Fitting a nanobody to thioredoxin

The target, a eukaryotic thioredoxin, poses a mixed chemical problem. One site combines greasy side chains, acidic groups, a positive charge and accessible backbone, so a binder has to cover the nonpolar parts while finding partners for the polar ones.

Target sequence: MWQRITITMGGSVVYIKSEEQFNEIIGAGKPVVIDFTATWCGPCQRIAPFFEELSTKYPSVTFVKVDVDEMDTISGNCGVRCMPTFLVYKDGKAQADGRLEGASPDALEELVKKFA

Starting nanobody: EVQLVESGGGLVQPGGSLRLSCAASGRTDSLSAMAWFRQAPGQEREFVAGIIWIGDLPLYADSVRGRFTNSRDNSKNTLYLQMNSLRAEDTAVYYCAAGEPISRKRIRNPNLYDYWGQGTLVTVSS

Backbone model:
């Protein structure tokens, strides 16, 4: 008998494609770290592999990417004014100490650790 | 606080060219985008062209694409609009705006800009 199932849980980055999907994820009970990004944003693209790496390192946290052009309403409602911006949600609520602006890998990992 | 000063408007014949300038001063480190809007008599302000800072991404209204070129000079905190092949329908007051709209859609929305210049009149007439 050979292994027929590889389970990948909690470590994958979820790309948001609708407001409905977003609302379901932020209300699902695990902490959520959101990467607000754009394809034309150099610093966003530079930190993206590290964000992916963190998603495998911290499986207790749901990692989410929101493209500001595709999901304008979400990014506007979250007050995104620069990129990249990272926000933490828990139980549908933005966390008061869960906002990071800019592409600092060390600061991003410290943010994730705080809520992991 | 940011101050914006436009220049370069004037009277030009159809097919002609003008270059508009918008010099930004003050606390410009908080800005994420700058844009040009225009308003003809009896019309709402409409987006012409803009730049999102972080990606140095120039954006254009369909009506001006290929004729107008948006650019900036980082050493002078100045946004330029090179307007070529001007037409009568380009006649308007052109306004420079600056603020924090940070997407292709939001940069086009005049209500999302915090700072505005006084405007410069462009008249295209024979």
């Amino acid at each position: 008998m050979w292994q027929r199932i590889t389970i990948t849980m909690g470590g994958s980055v979820v790309y948001i494609k609708s407001e409905e999907q977003f609302n379901e994820i932020i209300g699902a009970g695990k902490p959520v770290v959101i990467d607000f990004t754009a394809t034309w944003c150099g610093p966003c693209q530079r930190i993206a592999p590290f964000f992916e790496e963190l998603s495998t390192k911290y499986p207790s946290v749901t990692f989410v990417k929101v493209d500001v052009d595709e999901m304008d309403t979400i990014s506007g409602n979250c007050g995104v004014r620069c990129m990249p911006t990272f926000l933490v949600y828990k139980d549908g609520k933005a966390q008061a100490d869960g906002r990071l602006e800019g592409a600092s890998p060390d600061a991003l990992e410290e943010l994730v650790k705080k809520f992991a | 606080e940011v101050q914006l000063v436009e220049s370069g408007g004037g009277l030009v014949q159809p097919g002609g060219s003008l270059r508009l300038s918008c010099a930004a001063s003050g606390r410009t480190d908080s800005l994420s985008a700058m844009a040009w809007f225009r308003q003809a008599p009896g019309q709402e302000r409409e987006f012409v062209a803009g730049i999102i800072w972080i990606g140095d991404l120039p954006l254009y209204a369909d009506s001006v694409r290929g004729r107008f070129t948006n650019s900036r000079d980082n050493s002078k905190n100045t946004l330029y609009l090179q307007m070529n092949s001007l037409r009568a329908e380009d006649t308007a007051v052109y306004y420079c705006a600056a603020g924090e709209p940070i997407s292709r859609k939001r940069i086009r929305n005049p209500n999302l800009y915090d700072y505005w210049g006084q405007g410069t009149l462009v008249t295209v007439s024979s």

Numbering is sequential along each chain, rather than by an antibody scheme. At the start, the binder's CDR2 loop lies against target Trp40 and Pro43, and CDR1 reaches the backbone of target Arg81. CDR3 covers the target's stretch from Val80 to Met83, along with Val68, Asp69 and Asp72. All structures and binding effects here are model predictions, and experiments might show otherwise. Each mutant is built on and compared with the baseline, the best design so far.

Q: Is the I54Y mutant predicted to be a stronger or weaker binder than the baseline?

A: Weaker, in the prediction. Binder Ile54 in CDR2 rests against target Trp40 and Pro43, whereas the tyrosine mutant cannot be placed reliably on the target. The larger ring may be too bulky for this spot. Ile54 stays.

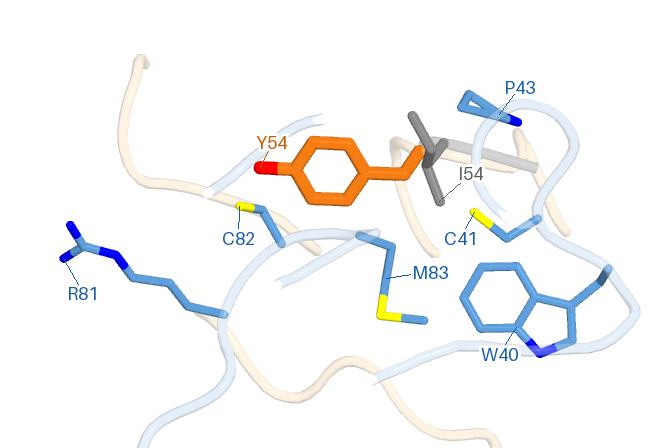
I54Y near target Trp40, Pro43 and Met83, with the old side chain gray, the new one orange and target residues blue. Only one of the repeated predictions is pictured each time, with dashes for its possible hydrogen bonds; the description keeps to bonds found in a majority of the models.

Q: Suppose someone swaps in I102V. Is that an upgrade for predicted binding?

A: Yes, a predicted upgrade. Binder Ile102 in CDR3 lies along target Val80, Arg81, Cys82 and Met83. Valine, one carbon smaller, keeps these contacts except for Cys82. The contacts alone do not explain the gain, though a shorter nonpolar side chain may settle more easily here. I102V joins the baseline.

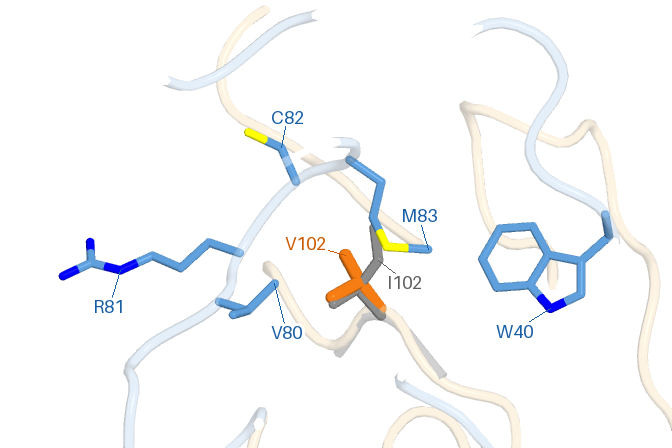
I102V beside target Val80, Arg81, Cys82 and Met83.

Q: Judge the E100Q mutant: does modelled binding to the target drop?

A: No, it is predicted to climb. Binder Glu100 in CDR3 forms a salt bridge with target Arg81, and neutral glutamine gives that up while still leaning on the arginine. Elsewhere, binder Ile54 gains contact with target Met83, and binder Arg104 with target Trp40. Perhaps an exposed salt bridge is worth less than this closer fit. E100Q is carried forward.

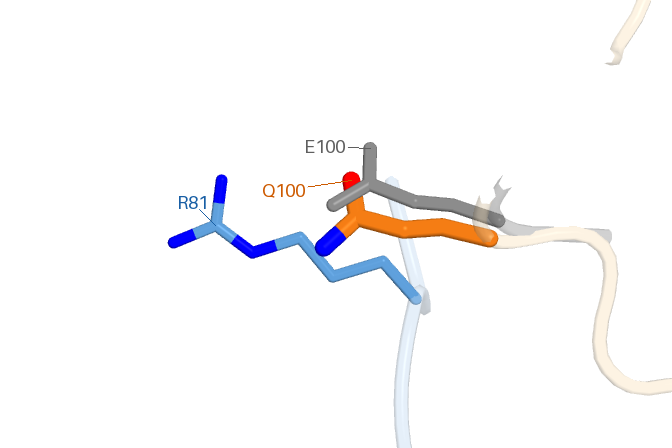
E100Q next to target Arg81.

Q: How does I54V change the expected affinity for the target?

A: It probably leaves it about unchanged. In the current baseline, binder Ile54 touches target Trp40, Cys41, Pro43 and Met83, and valine reaches the same residues. Considering tyrosine too, this patch seems suited to a compact, branched nonpolar side chain. The baseline keeps Ile54.

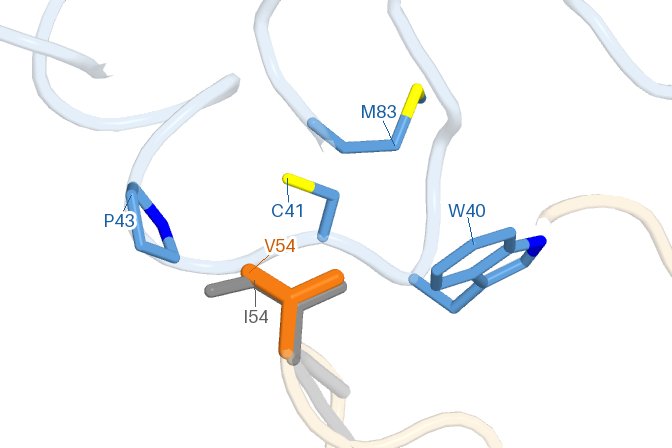
I54V among target Trp40, Cys41, Pro43 and Met83.

Q: Does S32G/R104Y do anything to predicted binding at all?

A: Yes, it weakens predicted binding greatly. Binder Ser32 in CDR1 hydrogen-bonds to the backbone of target Arg81. Binder Arg104 in CDR3 touches target Trp40 and holds Asp69 through a salt bridge and a backbone hydrogen bond. The mutant lacks both the serine hydroxyl and the positive charge, and no dependable binding position emerges. This pair cannot show which loss matters more, and both mutations are dropped.

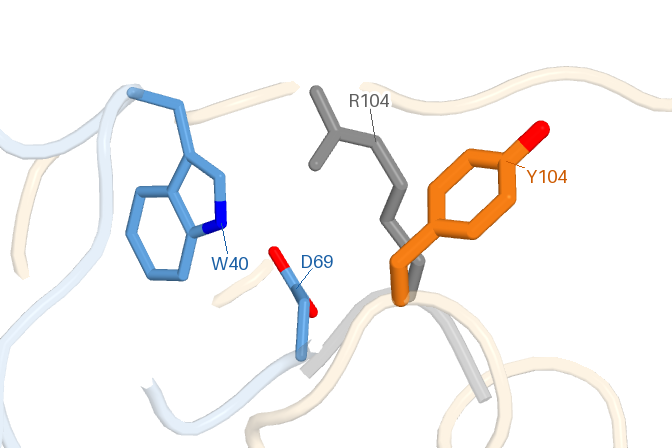
The R104Y mutation near target Trp40 and Asp69.

Q: Is the G55F/S103P mutant expected to bind more strongly or more weakly than the baseline?

A: Far more weakly, by prediction, and its placement is uncertain. Binder Gly55 in CDR2 only grazes target Trp40, while binder Ser103 in CDR3 touches target Val68 and Asp69 and hydrogen-bonds to Asp72. Phenylalanine adds bulk, and proline removes a hydroxyl and constrains the backbone. Either could be responsible, and neither is kept.

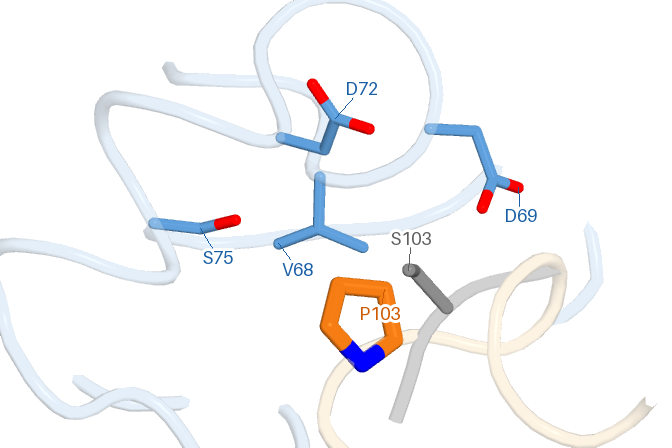
The S103P mutation near target Val68, Asp69 and Asp72.

Q: Suppose I52P goes in. Does the model count that as an upgrade for binding?

A: No, a large predicted downgrade. Binder Ile52 in CDR2 lies against the ring of target Trp40, a natural nonpolar pairing. With proline, the complex has no trustworthy arrangement. Proline offers less reach and lacks a backbone NH, so it may spoil both that contact and the shape of the loop. Ile52 remains.

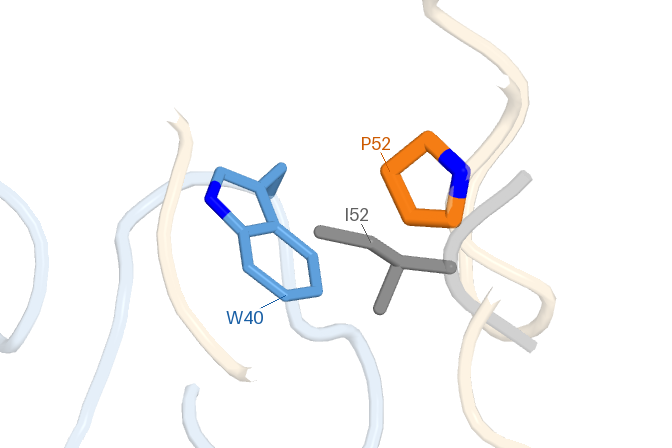
I52P beside target Trp40.

Q: Judge the L57F mutant: does computed binding drop?

A: Yes, it drops sharply in the model. Binder Leu57 in CDR2 contacts target Trp40, and so does phenylalanine. However, the salt bridge between binder Arg106 and target Asp72 disappears. The rigid ring may shift how the nanobody sits, with the cost appearing over in CDR3. Leu57 is retained.

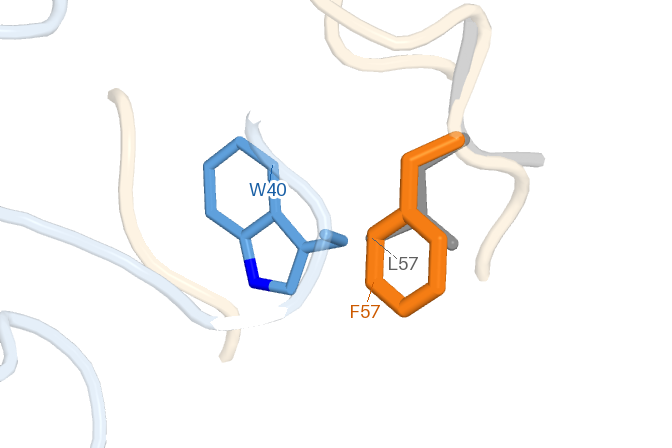
L57F beside target Trp40.

Q: How does W53L/P58K change predicted affinity?

A: It probably raises it. Neither of these binder CDR2 positions makes lasting contact with the target, before or after. Binder Ile54 even loses touch with target Trp40 and Cys41, as does binder Arg104 with Trp40, so the contacts do not account for the gain. An effect on loop shape is possible, but neither mutation can be credited alone. Both enter the baseline.

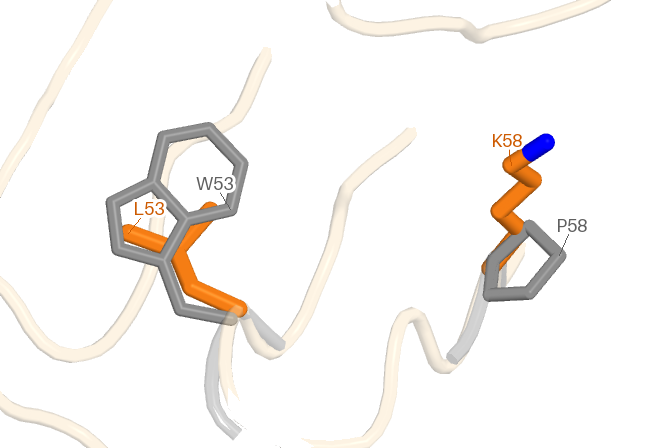
W53L/P58K, with no target residue close enough to be drawn.

Q: Does R106Y have any effect on modelled binding?

A: Yes, it is predicted to weaken it severely. Binder Arg106 in CDR3 lies against target Asp72 and forms a salt bridge with it. Tyrosine cannot supply that charge pairing, and the mutant finds no convincing position. This part of the target appears to favor something arginine offers, so Arg106 stays.

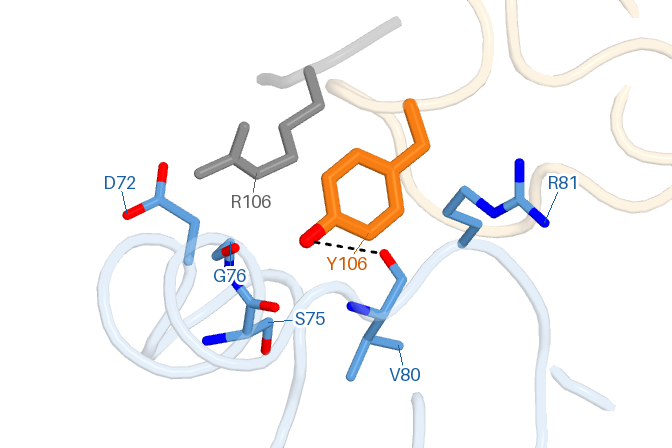
R106Y near target Asp72, Ser75 and Gly76.

Q: Is the R106K mutant a stronger or weaker binder than the baseline in the model?

A: Much weaker, as modelled. Like binder Arg106, lysine forms a salt bridge with target Asp72. It adds a hydrogen bond to that residue's backbone but no longer nestles against it. Positive charge alone therefore seems insufficient, and arginine's broad, flat guanidinium group may be what fits. The baseline is unchanged.

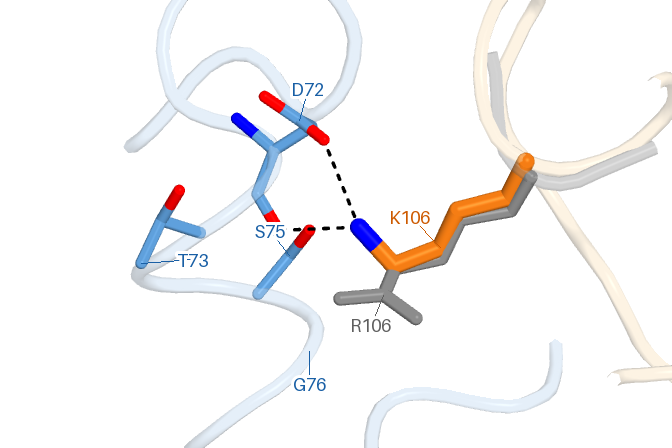
R106K near target Asp72, Thr73, Ser75 and Gly76.

Q: Suppose someone introduces R104D. Is an upgrade in binding expected?

A: No, the prediction is a steep downgrade. Binder Arg104 meets target Asp69 through packing, a backbone hydrogen bond and a salt bridge. The aspartate mutant has no reliable placement. A short acidic side chain facing another acid plausibly turns attraction into repulsion. Arg104 is kept.

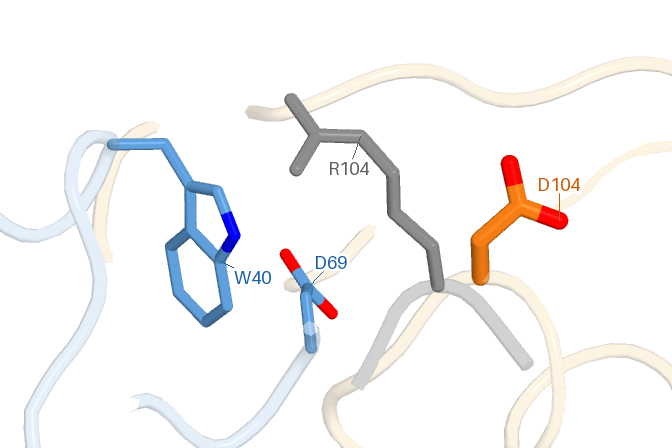
R104D laid onto the baseline's pose, near target Trp40 and Asp69.

Q: Judge the S103N/R104L mutant: does predicted binding fall?

A: Yes, it is predicted to fall a long way, leaving the binding position unresolved. Binder Ser103 touches target Val68 and hydrogen-bonds to Asp72, while binder Arg104 pairs with target Asp69. Asparagine is polar but larger than serine, and leucine cannot form a salt bridge. Their separate effects are unknown, and both are discarded.

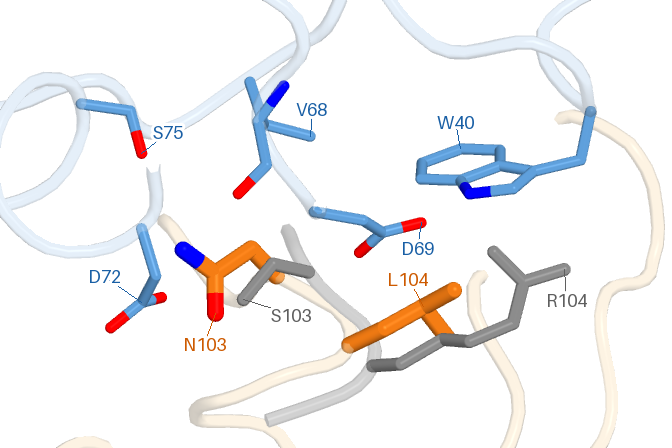
S103N/R104L laid onto the baseline's pose, near target Val68, Asp69 and Asp72.

Q: How does G55L change computed affinity for the target?

A: It probably lowers it a great deal. Binder Gly55 just brushes target Trp40, yet adding leucine leaves the model unable to settle on a complex. There may be little room here, or CDR2 may need a backbone turn that glycine makes most easily. Gly55 stays.

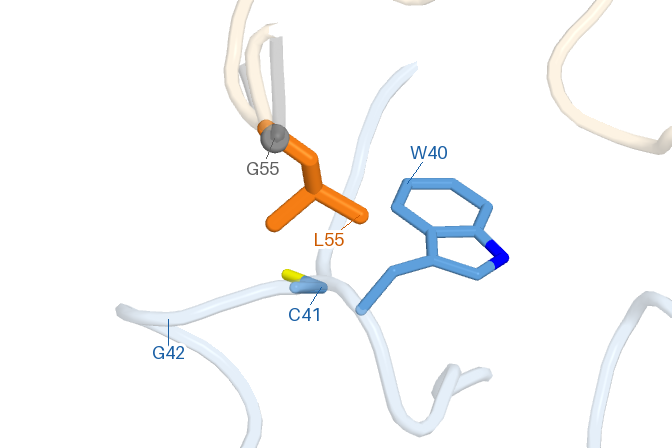
G55L laid onto the baseline's pose, near target Trp40, Cys41 and Gly42.

Q: Does R104G/R106F make any difference to expected binding?

A: Yes, a major predicted weakening. The binder's Arg104 and Arg106 form salt bridges with target Asp69 and Asp72, respectively. Glycine and phenylalanine can form neither, and no credible docking results. This fits a need for arginines over the acidic patch, though it does not apportion the loss. Neither mutation is adopted.

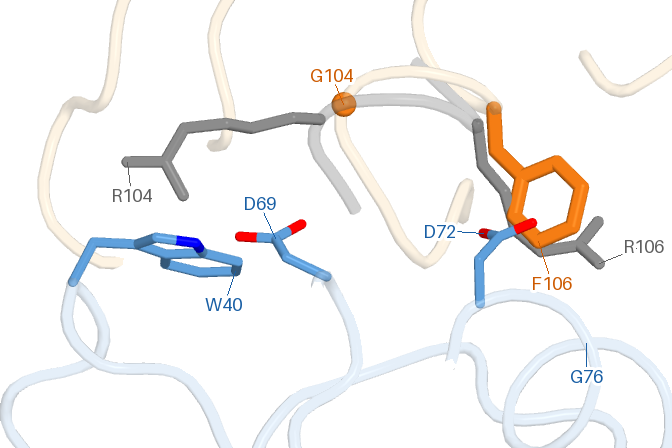
R104G/R106F laid onto the baseline's pose, near target Trp40, Asp69 and Asp72.

Q: Is the S103R mutant predicted to bind more strongly or more weakly than the baseline?

A: Far more weakly, the model suggests. Binder Ser103 tucks against target Val68 and hydrogen-bonds to Asp72. Arginine might seem a good match for the nearby acids, but the mutant cannot be positioned with any certainty. The spot probably suits a small hydrogen-bond donor, which also fits the proline and asparagine mutants. Ser103 remains.

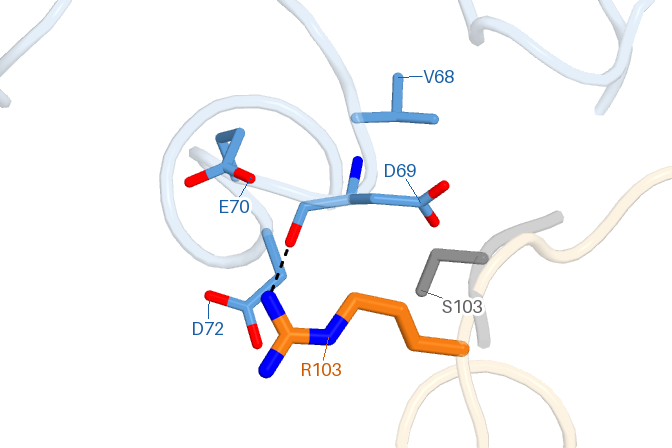
S103R near target Val68, Asp69, Glu70 and Asp72.

Q: Suppose G55D is swapped in. Is that an upgrade for modelled binding?

A: No, a predicted downgrade, though milder than with leucine. Where binder Gly55 only skims target Trp40, aspartate touches Cys41 and hydrogen-bonds to the backbone of Gly42. These new contacts may offset only part of the cost of replacing glycine in this loop. The mutation is not kept.

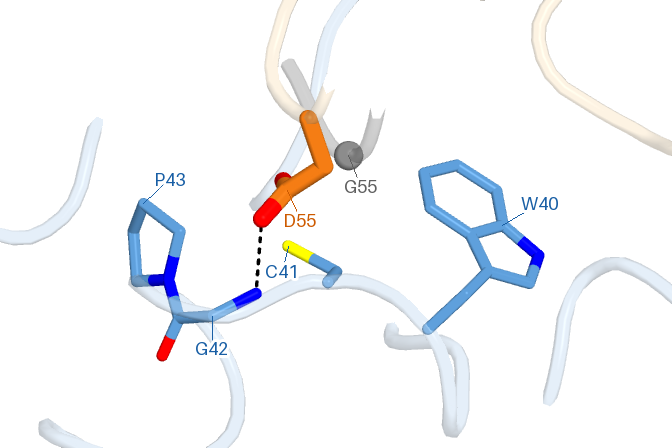
G55D near target Trp40, Cys41, Gly42 and Pro43.

Q: Judge the S32G mutant: does binding drop in the prediction?

A: Yes, predicted binding drops heavily. Binder Ser32 hydrogen-bonds to the backbone of target Arg81, whereas glycine makes no lasting contact. The binder's Ser103 hydrogen bond and Arg106 salt bridge to target Asp72 also vanish, suggesting that this serine steadies the wider interface. Since S32G is so costly alone, the S32G/R104Y result cannot be pinned on tyrosine. Ser32 stays.

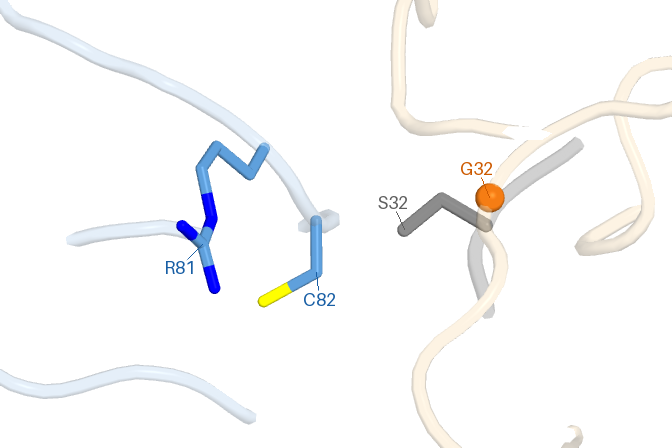
S32G near target Arg81 and Cys82.

The best design overall carries W53L/P58K/E100Q/I102V. It is predicted to bind far better than the starting nanobody, and its interface is modelled with confidence.

Final nanobody: EVQLVESGGGLVQPGGSLRLSCAASGRTDSLSAMAWFRQAPGQEREFVAGIILIGDLKLYADSVRGRFTNSRDNSKNTLYLQMNSLRAEDTAVYYCAAGQPVSRKRIRNPNLYDYWGQGTLVTVSS

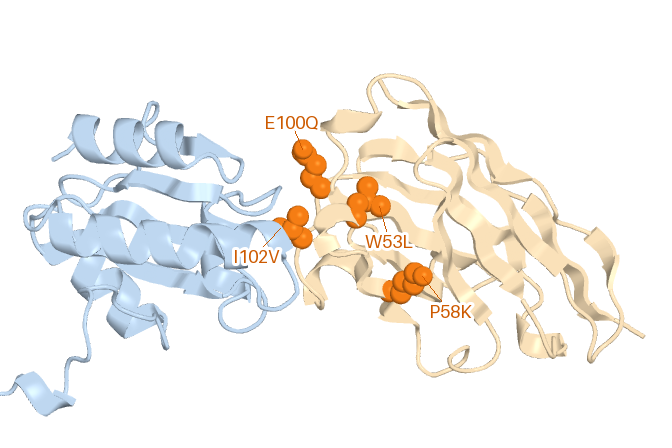
The final complex, with the target pale blue, the binder pale orange and side chains that differ from the start as orange spheres.

On the target's nonpolar side, the predictions favor moderately sized aliphatic residues: binder Ile52 and Leu57 against Trp40, isoleucine or valine at 54 by Pro43 and Met83, and Val102 along Val80 to Met83. Around target Arg81, they favor binder Ser32 bonded to the backbone and neutral Gln100 beside the side chain. At the acidic patch, they favor binder Arg104 for Asp69 and Arg106 for Asp72, with small Ser103 also bonding to Asp72. Binder Lys105 touches Asp72 too, but is untested. Leu53 and Lys58 are favored as a pair, without direct contact.

The predictions argue against aromatic rings at binder positions 54, 57 and 106, proline at 52, a long side chain at 103 and an acid at 104. They also favor keeping the Ser32 hydroxyl, leaving Gly55 as glycine, and not treating lysine as a stand-in for Arg106.